# Fitting an antibody to a polar site on a metal-binding protein

Charged and polar side chains are well served by water, and a binder that covers them must replace the hydrogen bonds it takes away. That is the problem posed by this target, a metal-binding protein from Methanomicrobiales, where the site combines acid-rich helices, a polar loop and a few hydrophobic side chains.

Target sequence: MHKEELISLHTMLTNVREYLQEQNPDADFTEYDALEITPSQTHRSKIEHKYAIFVLGNAIAKAMREVDNPSAARMADRMHELAERTLKEIEMEG

Starting antibody Fv, heavy and light variable domains: VH: QITLKESGPTLVKPTQTLTLTCTFSGFSIDTSGVSVSWIRQPPGKALEWLASIQQYLPNKYNPSLKSRLTVTKDTSKNQVVLTMTNMDPVDTATYYCARYAGRGFAYWGQGTLVTVSS VL: DIQMTQSPSSLSTSVGDRVTITCRASQDINKNLAWYQQKPGKAPKLLIYDASKLQSGVASRFSGSGSGTDFTFTISSLQPEDVATYFCQQYYSSPYTFGQGTKLEIK

The predicted pose of the binder on its target:
């Protein structure tokens, strides 16, 4: 996936996050926020944006799970696994 | 609600090491991500970002001060600690801790004035 | 380092007037810009993030615009409680840097 496509996906996910957080102010996005990675930080590498996408995707899926959605639970687990693998790649490079 | 509070000495002599503590309420840095910056403001001057501590990525330091700064966390006390070595009168400032919330620094402590003089 | 240049350094105007403050970055920061309000003896308060997005709980008379290097902060109708210093901050890359501030007063 090209970097512009990753940034576009990252942006879209932040819009979903804003919607979900507006509906449930208690939804937990602290892990994503702690990364200090935003979609508009276009100088950041593809792998940094990819890691942020997976962390944010996990948090989104967890927030959606509160409405008893089995697909959201599976998505949360998959996003967490992908985030863990991406973090290891970053640590090996960094 | 989420609150931050700075604590530490208000008067430091030149060459001494400053240690400041930021204490959090309303969340745990042990189970939640932490992204906290130390930011200072000399009297009548602009704010200056010093350092950030993050949960999963390396700490960041202002390059002009990097050799003098260390940021650590103490999860048992729910605290972040700034250490700044070799203090000088030009370092006199109000020191803030602030939490980055993905949309700028949305949470700030009240600040603590640190005066450096003999 | 990315320098943030703010204009004007001070401004005195009347209640109800429109206030405009500008901020220029020394290089392209996309939309990674925040605006803060600071009253004497108090910590800064976040008003605007991502150049134009209003922080939760902030009055709608505050707004921001811009991208790249040129940014504008606006108070549509000045209220007495808006007397403060206002400053911009970039978070495109570390070290994160702040404008020098604009002191806003009422005539």
């Amino acid at each position: 996936m090209h970097k512009e496509e990753l940034i576009s996906l990252h942006t879209m996910l932040t819009n979903v996050r804003e919607y979900l957080q507006e509906q449930n102010p208690d939804a937990d996005f602290t892990e994503y926020d702690a990364l200090e990675i935003t979609p508009s930080q276009t100088h950041r590498s593809k792998i940094e944006h990819k890691y942020a996408i997976f962390v944010l995707g996990n948090a989104i899926a967890k927030a959606m799970r509160e409405v008893d959605n089995p697909s959201a639970a599976r998505m949360a687990d998959r996003m967490h696994e992908l985030a863990e693998r991406t973090l290891k790649e970053i640590e090996m490079e960094g | 609600q989420i609150t931050l509070k700075e604590s530490g000495p208000t008067l430091v002599k030149p060459t001494q090491t400053l240690t400041l503590t930021c204490t959090f309420s309303g969340f745990s840095i042990d189970t939640s991500g932490v992204s906290v910056s130390w930011i200072r403001q000399p009297p009548g001057k602009a704010l200056e970002w010093l350092a950030s501590i993050q949960q999963y990525l390396p700490n960041k330091y202002n390059p002009s001060l990097k050799s003098r700064l260390t940021v650590t966390k103490d999860t048992s006390k729910n605290q972040v600690v700034l250490t700044m070595t070799n203090m000088d009168p030009v370092d006199t400032a109000t020191y803030y801790c602030a939490r980055y919330a993905g949309r700028g620094f949305a949470y700030w402590g009240q600040g603590t004035l640190v005066t450096v003089s003999s | 380092d990315i320098q943030m240049t703010q204009s004007p350094s001070s401004l005195s105007t009347s209640v109800g007037d429109r206030v405009t403050i500008t901020c220029r970055a020394s290089q392209d920061i996309n939309k990674n810009l925040a605006w803060y309000q600071q009253k004497p003896g108090k910590a800064p308060k976040l008003l605007i993030y991502d150049a134009s997005k209003l922080q939760s709980g902030v009055a709608s008379r505050f707004s921001g615009s811009g991208s790249g290097t040129d940014f504008t902060f606006t108070i549509s109708s000045l209220q007495p409680e808006d007397v403060a210093t206002y400053f911009c901050q970039q978070y495109y890359s570390s070290p994160y840097t702040f404008g020098q501030g604009t002191k806003l007063e009422i005539k």

All structures and binding effects described here are computed predictions, and none has been measured. Residues are numbered sequentially along each chain, not by an antibody scheme. Each variant is compared with its parent, the best design up to that point.

## 1. Heavy Ser35Ala

Problem: Heavy Ser35, in CDR-H1, rests against target Ala34 and Glu36 and hydrogen-bonds to the glutamate. What happens without its hydroxyl?

Solution: The variant ranks worse and is set aside. The model cannot place it reliably on the target, so its contacts are unknown. Alanine probably leaves the carboxylate short of a hydrogen-bond donor.

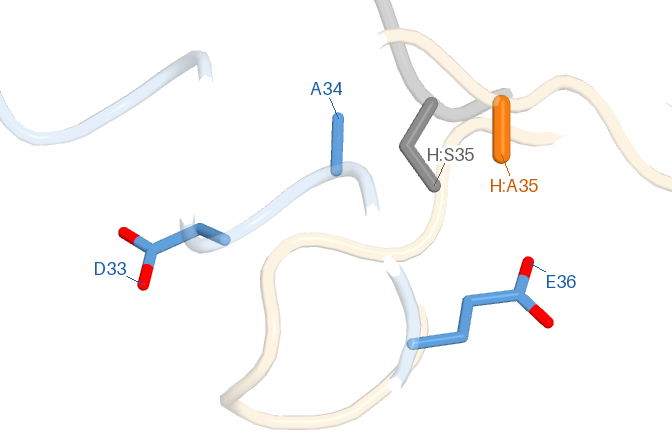
Heavy Ser35Ala, with the old side chain in gray, the new one in orange, and target Asp33, Ala34 and Glu36 in blue. Only one of the repeated predictions is pictured each time, with dashes for its possible hydrogen bonds; the description keeps to bonds found in a majority of the models.

## 2. Light Tyr96Asn

Problem: Light Tyr96, in CDR-L3, also hydrogen-bonds to target Glu36. How does asparagine compare?

Solution: Predicted affinity decreases, so tyrosine stays. No dependable bound structure emerges. Asparagine can donate hydrogen bonds, but it may be too short to reach the glutamate from here.

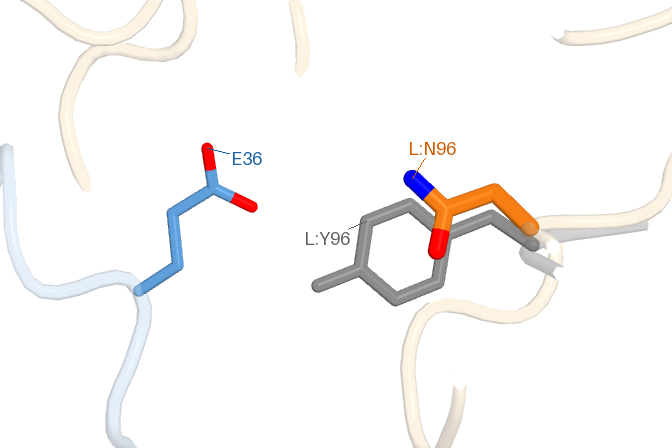
Light Tyr96Asn beside target Glu36.

## 3. Light Ser94Tyr

Problem: Light Ser94, in CDR-L3, has no consistent contact with the target. What does tyrosine do in its place?

Solution: This variant is predicted to bind better and becomes the parent. Light Tyr94 hydrogen-bonds to target Glu36, suggesting that the ring delivers a hydroxyl where serine could not. Elsewhere, heavy Leu57 meets target Leu35, heavy Tyr56 stops packing against target Glu31, and heavy Lys60 no longer lies near the similarly charged target Arg44. These shifts may also contribute.

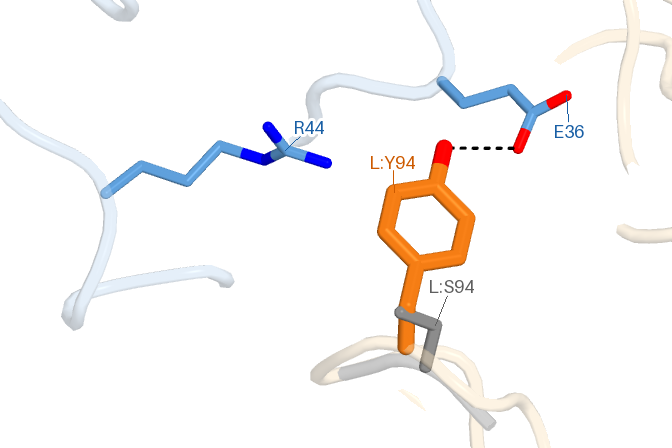
Light Ser94Tyr with target Glu36 and Arg44.

## 4. Light Asn32Asp

Problem: Light Asn32, in CDR-L1, hydrogen-bonds to target Thr38 and Ser40, including the serine's backbone, and lies against Ser40. What follows when its amide becomes a carboxylate?

Solution: Predicted affinity is about the same, and the parent stays. Light Asp32 keeps only a hydrogen bond to target Ser40, whose backbone now bonds to light Asn30. Light Tyr92 loses its bond to the backbone of target His43. Continued bonding to the serine may explain the tolerance.

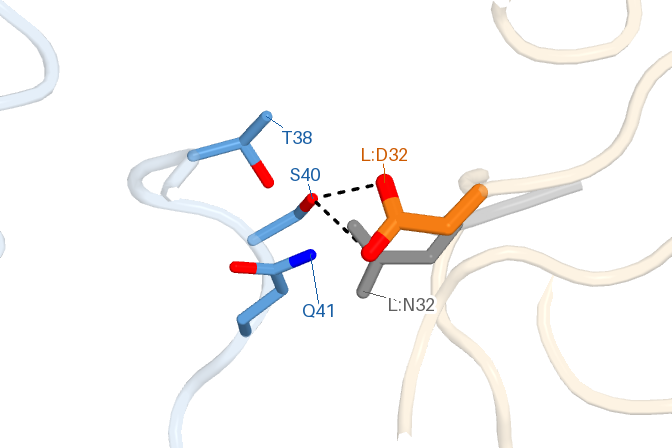
Light Asn32Asp with target Thr38, Ser40 and Gln41.

## 5. Light Tyr92Arg

Problem: Light Tyr92, in CDR-L3, lies against target Gln41 and His43, hydrogen-bonds to Thr42, and makes backbone-mediated bonds with His43. How does arginine fare on this loop?

Solution: The result is a large predicted loss, and the substitution is dropped. The model finds no convincing complex. A long, positive side chain may be poorly suited to a stretch of target that includes His43 and Arg44.

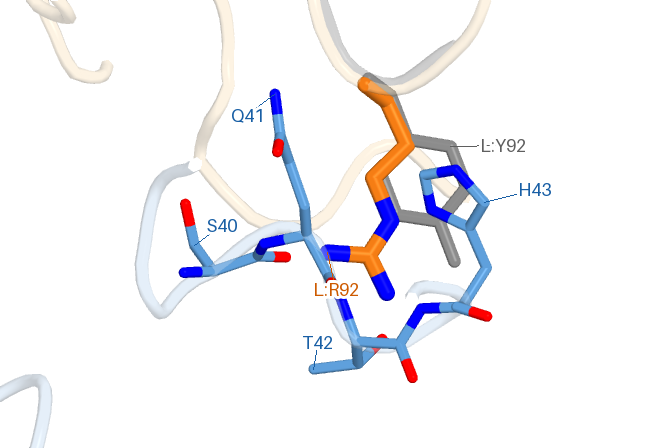
Light Tyr92Arg laid onto the parent's pose, with target Ser40, Gln41, Thr42 and His43.

## 6. Heavy Ser52Met

Problem: Heavy Ser52, in CDR-H2, only grazes target Glu36. What is the effect of a longer, nonpolar methionine?

Solution: The variant is far less likely to bind, by the model, and serine stays. With no reliable pose, the cause is uncertain, but methionine could crowd the polar groups around the glutamate while offering it no hydrogen bond.

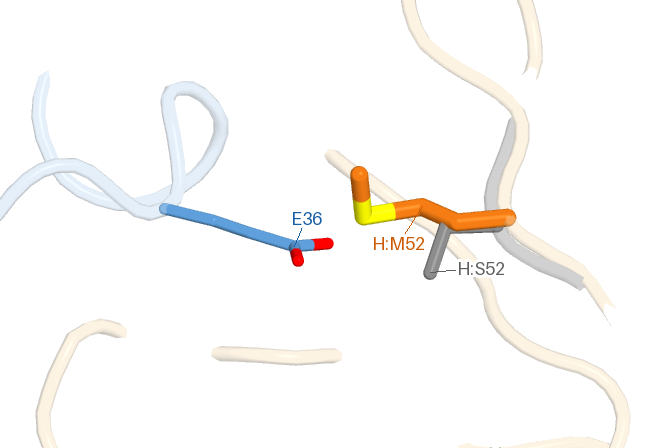
Heavy Ser52Met laid onto the parent's pose, beside target Glu36.

## 7. Heavy Val34Phe

Problem: Heavy Val34, in CDR-H1, makes marginal contact with target Ala34. What changes with a bulky phenylalanine?

Solution: Predicted affinity increases, and this variant becomes the parent. The ring itself still only brushes target Ala34, so direct contact does not explain the gain. Heavy Gln54 now lies against target Leu35 and hydrogen-bonds to its backbone, heavy Leu57 shifts from target Leu35 to Ile90, and light Asn32 loses its packing against target Ser40. Phenylalanine may act indirectly, by adjusting neighboring loops.

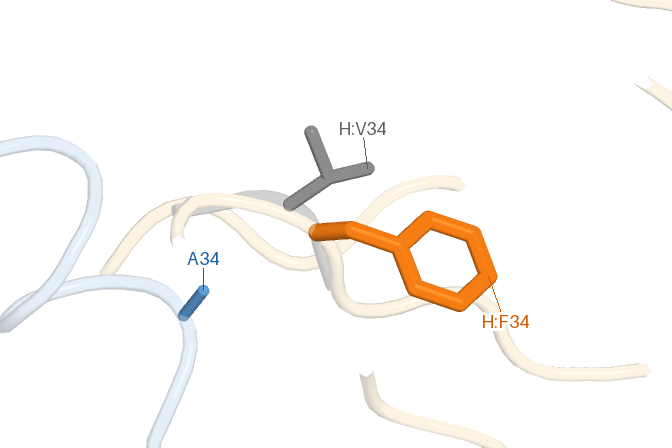
Heavy Val34Phe beside target Ala34.

## 8. Heavy Tyr56Phe

Problem: Heavy Tyr56, in CDR-H2, sits against target Leu87. Does removing its hydroxyl make a difference?

Solution: The variant ranks about the same and is not adopted. Phenylalanine meets the same leucine, which suggests that the ring is enough for this hydrophobic contact.

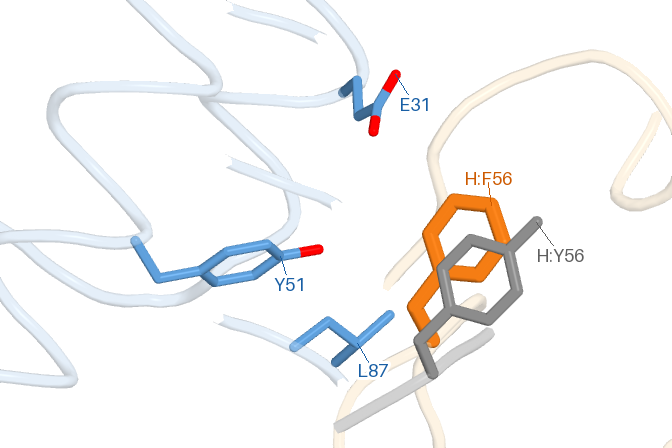
Heavy Tyr56Phe with target Glu31, Tyr51 and Leu87.

## 9. Light Tyr91Trp

Problem: Light Tyr91, in CDR-L3, hydrogen-bonds through its backbone to target Gln41. What does a larger ring system do?

Solution: Predicted binding is essentially unchanged, so the parent stays. Tryptophan keeps the backbone bond and leans on target Thr38, while light Lys31 and Asn32 settle against target Ser40. However, light Asn32 loses its bond to target Thr38, and heavy Gly102 its bond to target Asp33. The added packing and lost bonds may cancel.

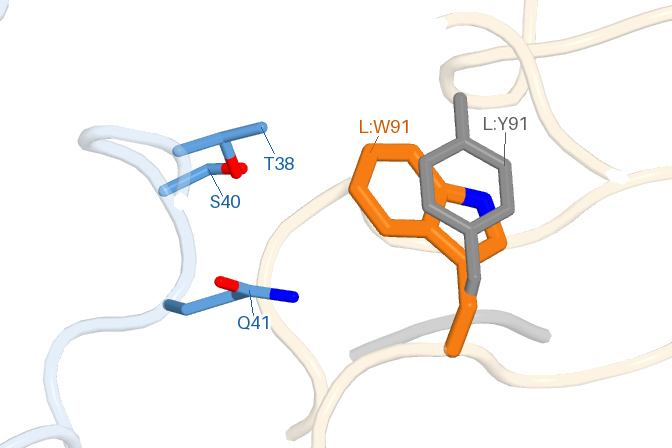
Light Tyr91Trp with target Thr38, Ser40 and Gln41.

## 10. Light Tyr92Leu

Problem: In the current parent, light Tyr92 covers target Gln41 and His43 and hydrogen-bonds to Thr42. How does an aliphatic leucine compare?

Solution: It is predicted to bind worse and is discarded. Leucine still touches target Gln41 but gives up Thr42 and His43. Hydrophobic contact with the glutamine alone appears insufficient.

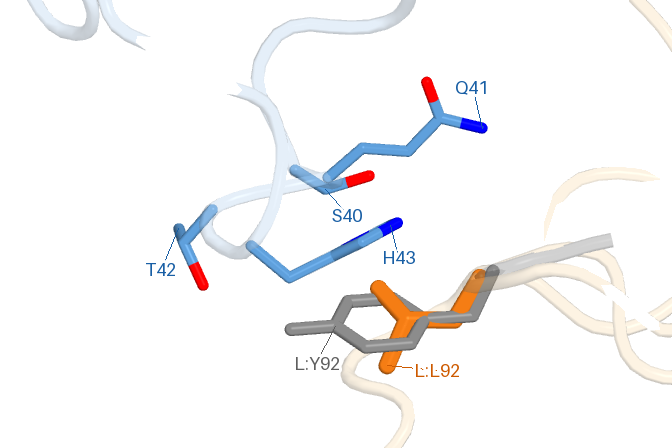
Light Tyr92Leu with target Ser40, Gln41, Thr42 and His43.

## 11. Light Tyr92Ser

Problem: Serine keeps a hydroxyl on a much shorter side chain. What happens when it replaces light Tyr92 against target Gln41, Thr42 and His43?

Solution: The substitution brings a predicted loss and is not kept. Serine scarcely reaches target Gln41 and His43. Elsewhere, heavy Leu57 regains target Leu35, and light Lys53 loses its salt bridge to target Glu18. A looser hold on the target loop is the likely cause.

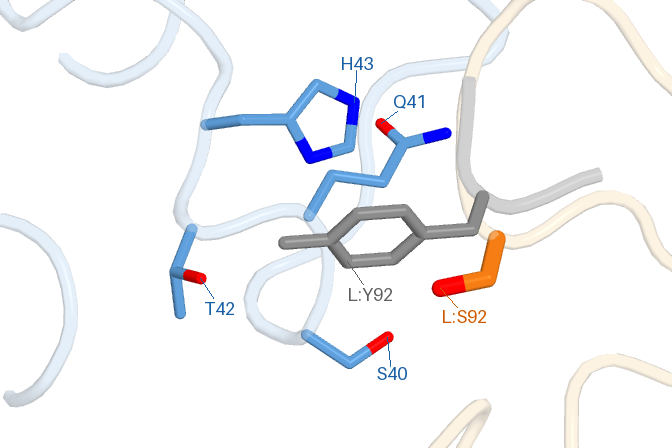
Light Tyr92Ser with target Ser40, Gln41, Thr42 and His43.

## 12. Light Lys53Asn

Problem: Light Lys53, in CDR-L2, forms a salt bridge with target Glu18. What does a neutral asparagine change?

Solution: Predicted affinity holds roughly level, and the parent is retained. Asparagine has no lasting target contact, and heavy Ser32 loses its packing against target Glu31. The salt bridge seems to contribute little, perhaps because water satisfies these charges about as well.

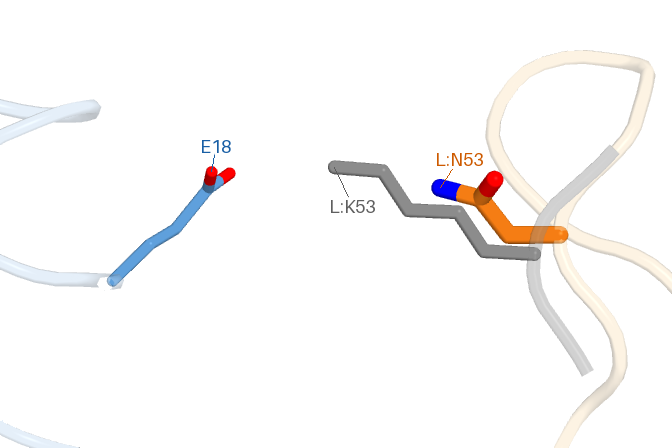
Light Lys53Asn beside target Glu18.

## 13. Light Tyr96Asp

Problem: Light Tyr96 now both touches and hydrogen-bonds to target Glu36. How does aspartate behave there?

Solution: By the model, this variant is less likely to bind, so tyrosine remains. Aspartate puts a negative charge close to the glutamate. Repulsion probably contributes, but neutral asparagine also ranks worse here, pointing to the missing tyrosine as a shared cause.

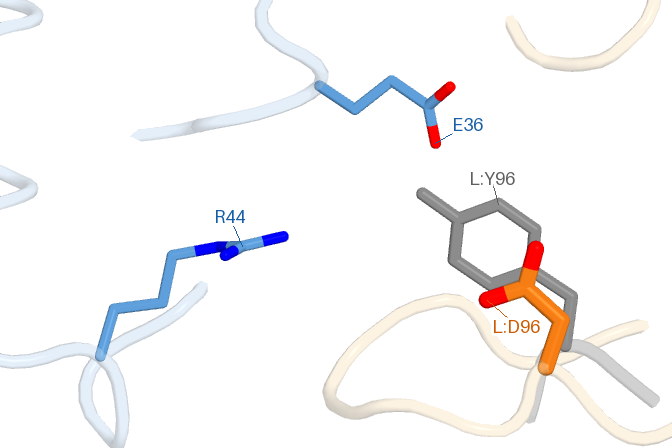
Light Tyr96Asp with target Glu36 and Arg44.

## 14. Heavy Tyr100Glu

Problem: Heavy Tyr100, in CDR-H3, lies against target Glu36. What follows from exchanging it for glutamate?

Solution: The variant ranks far worse and is dropped. Its position on the target cannot be modelled with confidence. The substitution plausibly removes an aromatic wall beside target Glu36 and introduces a repelling charge.

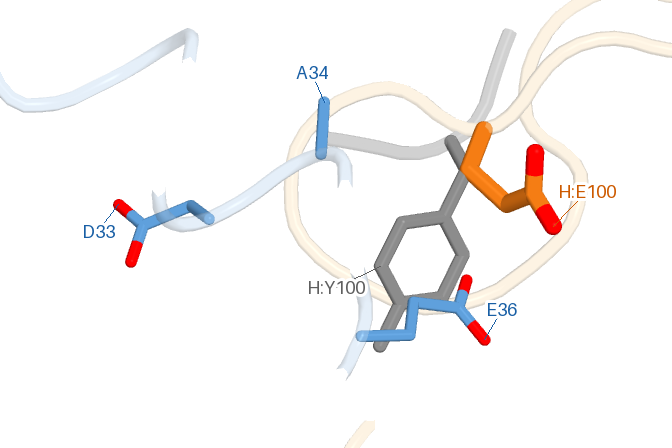
Heavy Tyr100Glu with target Asp33, Ala34 and Glu36.

## 15. Light Asn32Tyr

Problem: Light Asn32 hydrogen-bonds to target Thr38 and Ser40. What is the effect of tyrosine here?

Solution: Predicted affinity decreases, and asparagine stays. Tyrosine packs against both residues but bonds only to the threonine. Elsewhere, heavy Leu57 meets target Leu35 and the backbone of light Tyr92 bonds to target Gln41, while contacts with target Glu18, Glu31 and Asp33 disappear. Since the tolerated aspartate is small and keeps the bond to target Ser40, excess bulk or loss of that bond may be responsible.

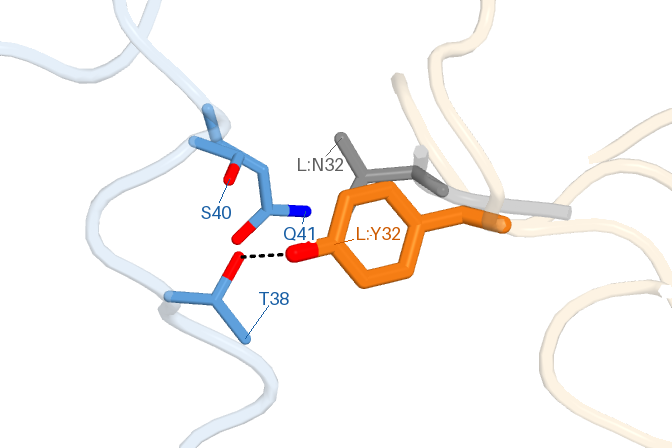
Light Asn32Tyr with target Thr38, Ser40 and Gln41.

## 16. Light Tyr92Asn

Problem: Light Tyr92 packs against target Gln41 and His43 and bonds to Thr42. How does a small amide fare in its place?

Solution: The variant is predicted to bind about as well as the parent, which stays. Light Asn92 hydrogen-bonds through its backbone to target His43, and light Asn30 gains a bond to the backbone of target Ser40, although light Ser93 loses its packing against the histidine. These bonds may compensate for the missing ring, and neither appears with leucine or serine.

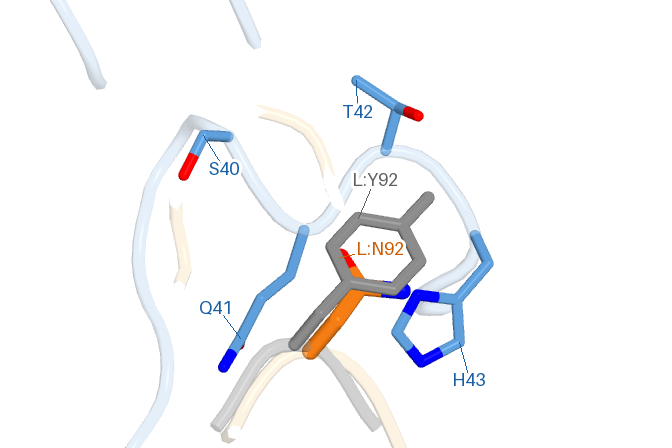
Light Tyr92Asn with target Ser40, Gln41, Thr42 and His43.

## 17. Heavy Gly102Tyr

Problem: Heavy Gly102, in CDR-H3, makes a backbone-to-backbone hydrogen bond with target Asp33. What happens when this flexible position acquires a large side chain?

Solution: The result is a large predicted gain, and the variant becomes the parent. In place of the backbone bond, heavy Tyr102 lies across target Arg17, Glu18 and Asp33 and hydrogen-bonds to Glu18. Heavy Gln54 adds a bond to the backbone of target Ala34, heavy Arg103 meets target Thr38, and heavy Leu57 returns from target Ile90 to Leu35. Tyrosine probably suits this charged patch because its ring covers the carbon portions of the side chains while its hydroxyl serves a carboxylate.

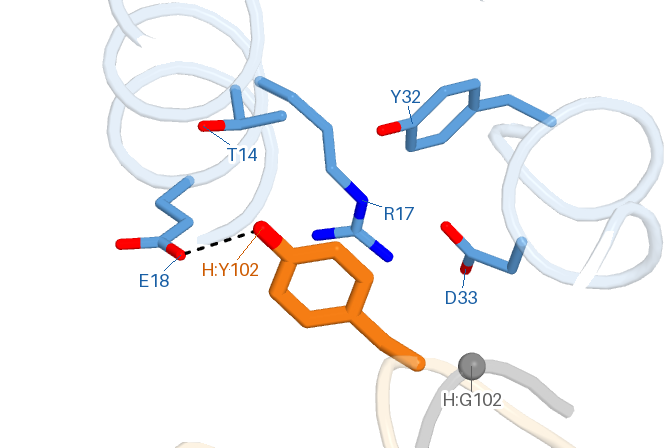
Heavy Gly102Tyr with target Thr14, Arg17, Glu18, Tyr32 and Asp33.

## 18. Heavy Leu57Met

Problem: Heavy Leu57, in CDR-H2, rests on target Leu35 and Tyr51. How does an unbranched methionine compare?

Solution: It ranks about the same and is not carried forward. Methionine keeps the contact with target Tyr51 but not Leu35, suggesting that this hydrophobic patch allows some variation in shape.

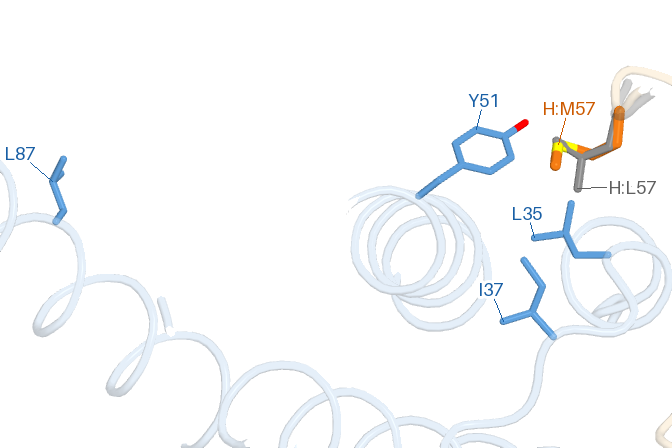
Heavy Leu57Met with target Leu35, Ile37, Tyr51 and Leu87.

## The resulting design

The best design is variant 17, which combines heavy Val34Phe/Gly102Tyr with light Ser94Tyr. It is predicted to bind far better than the start, and its interface is modelled with confidence.

Final sequence: VH: QITLKESGPTLVKPTQTLTLTCTFSGFSIDTSGFSVSWIRQPPGKALEWLASIQQYLPNKYNPSLKSRLTVTKDTSKNQVVLTMTNMDPVDTATYYCARYAYRGFAYWGQGTLVTVSS VL: DIQMTQSPSSLSTSVGDRVTITCRASQDINKNLAWYQQKPGKAPKLLIYDASKLQSGVASRFSGSGSGTDFTFTISSLQPEDVATYFCQQYYSYPYTFGQGTKLEIK

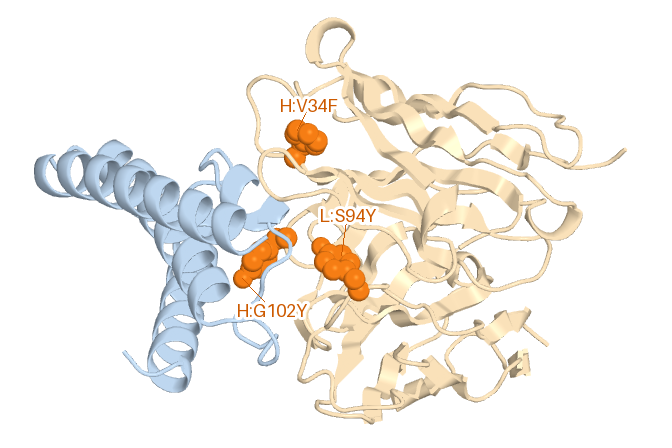
The whole final complex, with the target in pale blue, the binder in pale orange, and side chains that differ from the start as orange spheres.

## What this target wants from a binder

The predictions favor surrounding target Glu36 with neutral hydrogen-bond donors and aromatic rings. Heavy Ser35 and light Tyr94 and Tyr96 supply hydroxyls, heavy Tyr100 supplies packing, and heavy Ser52 stays small. On the neighboring helices, they favor tyrosine at heavy 102, against target Arg17, Glu18 and Asp33. Phenylalanine is preferred to valine at heavy 34, apparently for an indirect reason.

Along the target loop from Thr38 to His43, the model prefers a compact polar residue at light 32 that bonds to target Ser40, and tyrosine or asparagine at light 92, either of which engages target His43. Conservative substitutions at heavy 56, heavy 57 and light 91 make little predicted difference, as does removing the charge at light 53.

The predictions argue against acids at light 96 or heavy 100, removing the hydroxyl at heavy 35, and shortening light 96. They also disfavor bulk at heavy 52 or light 32, and arginine, leucine or serine at light 92.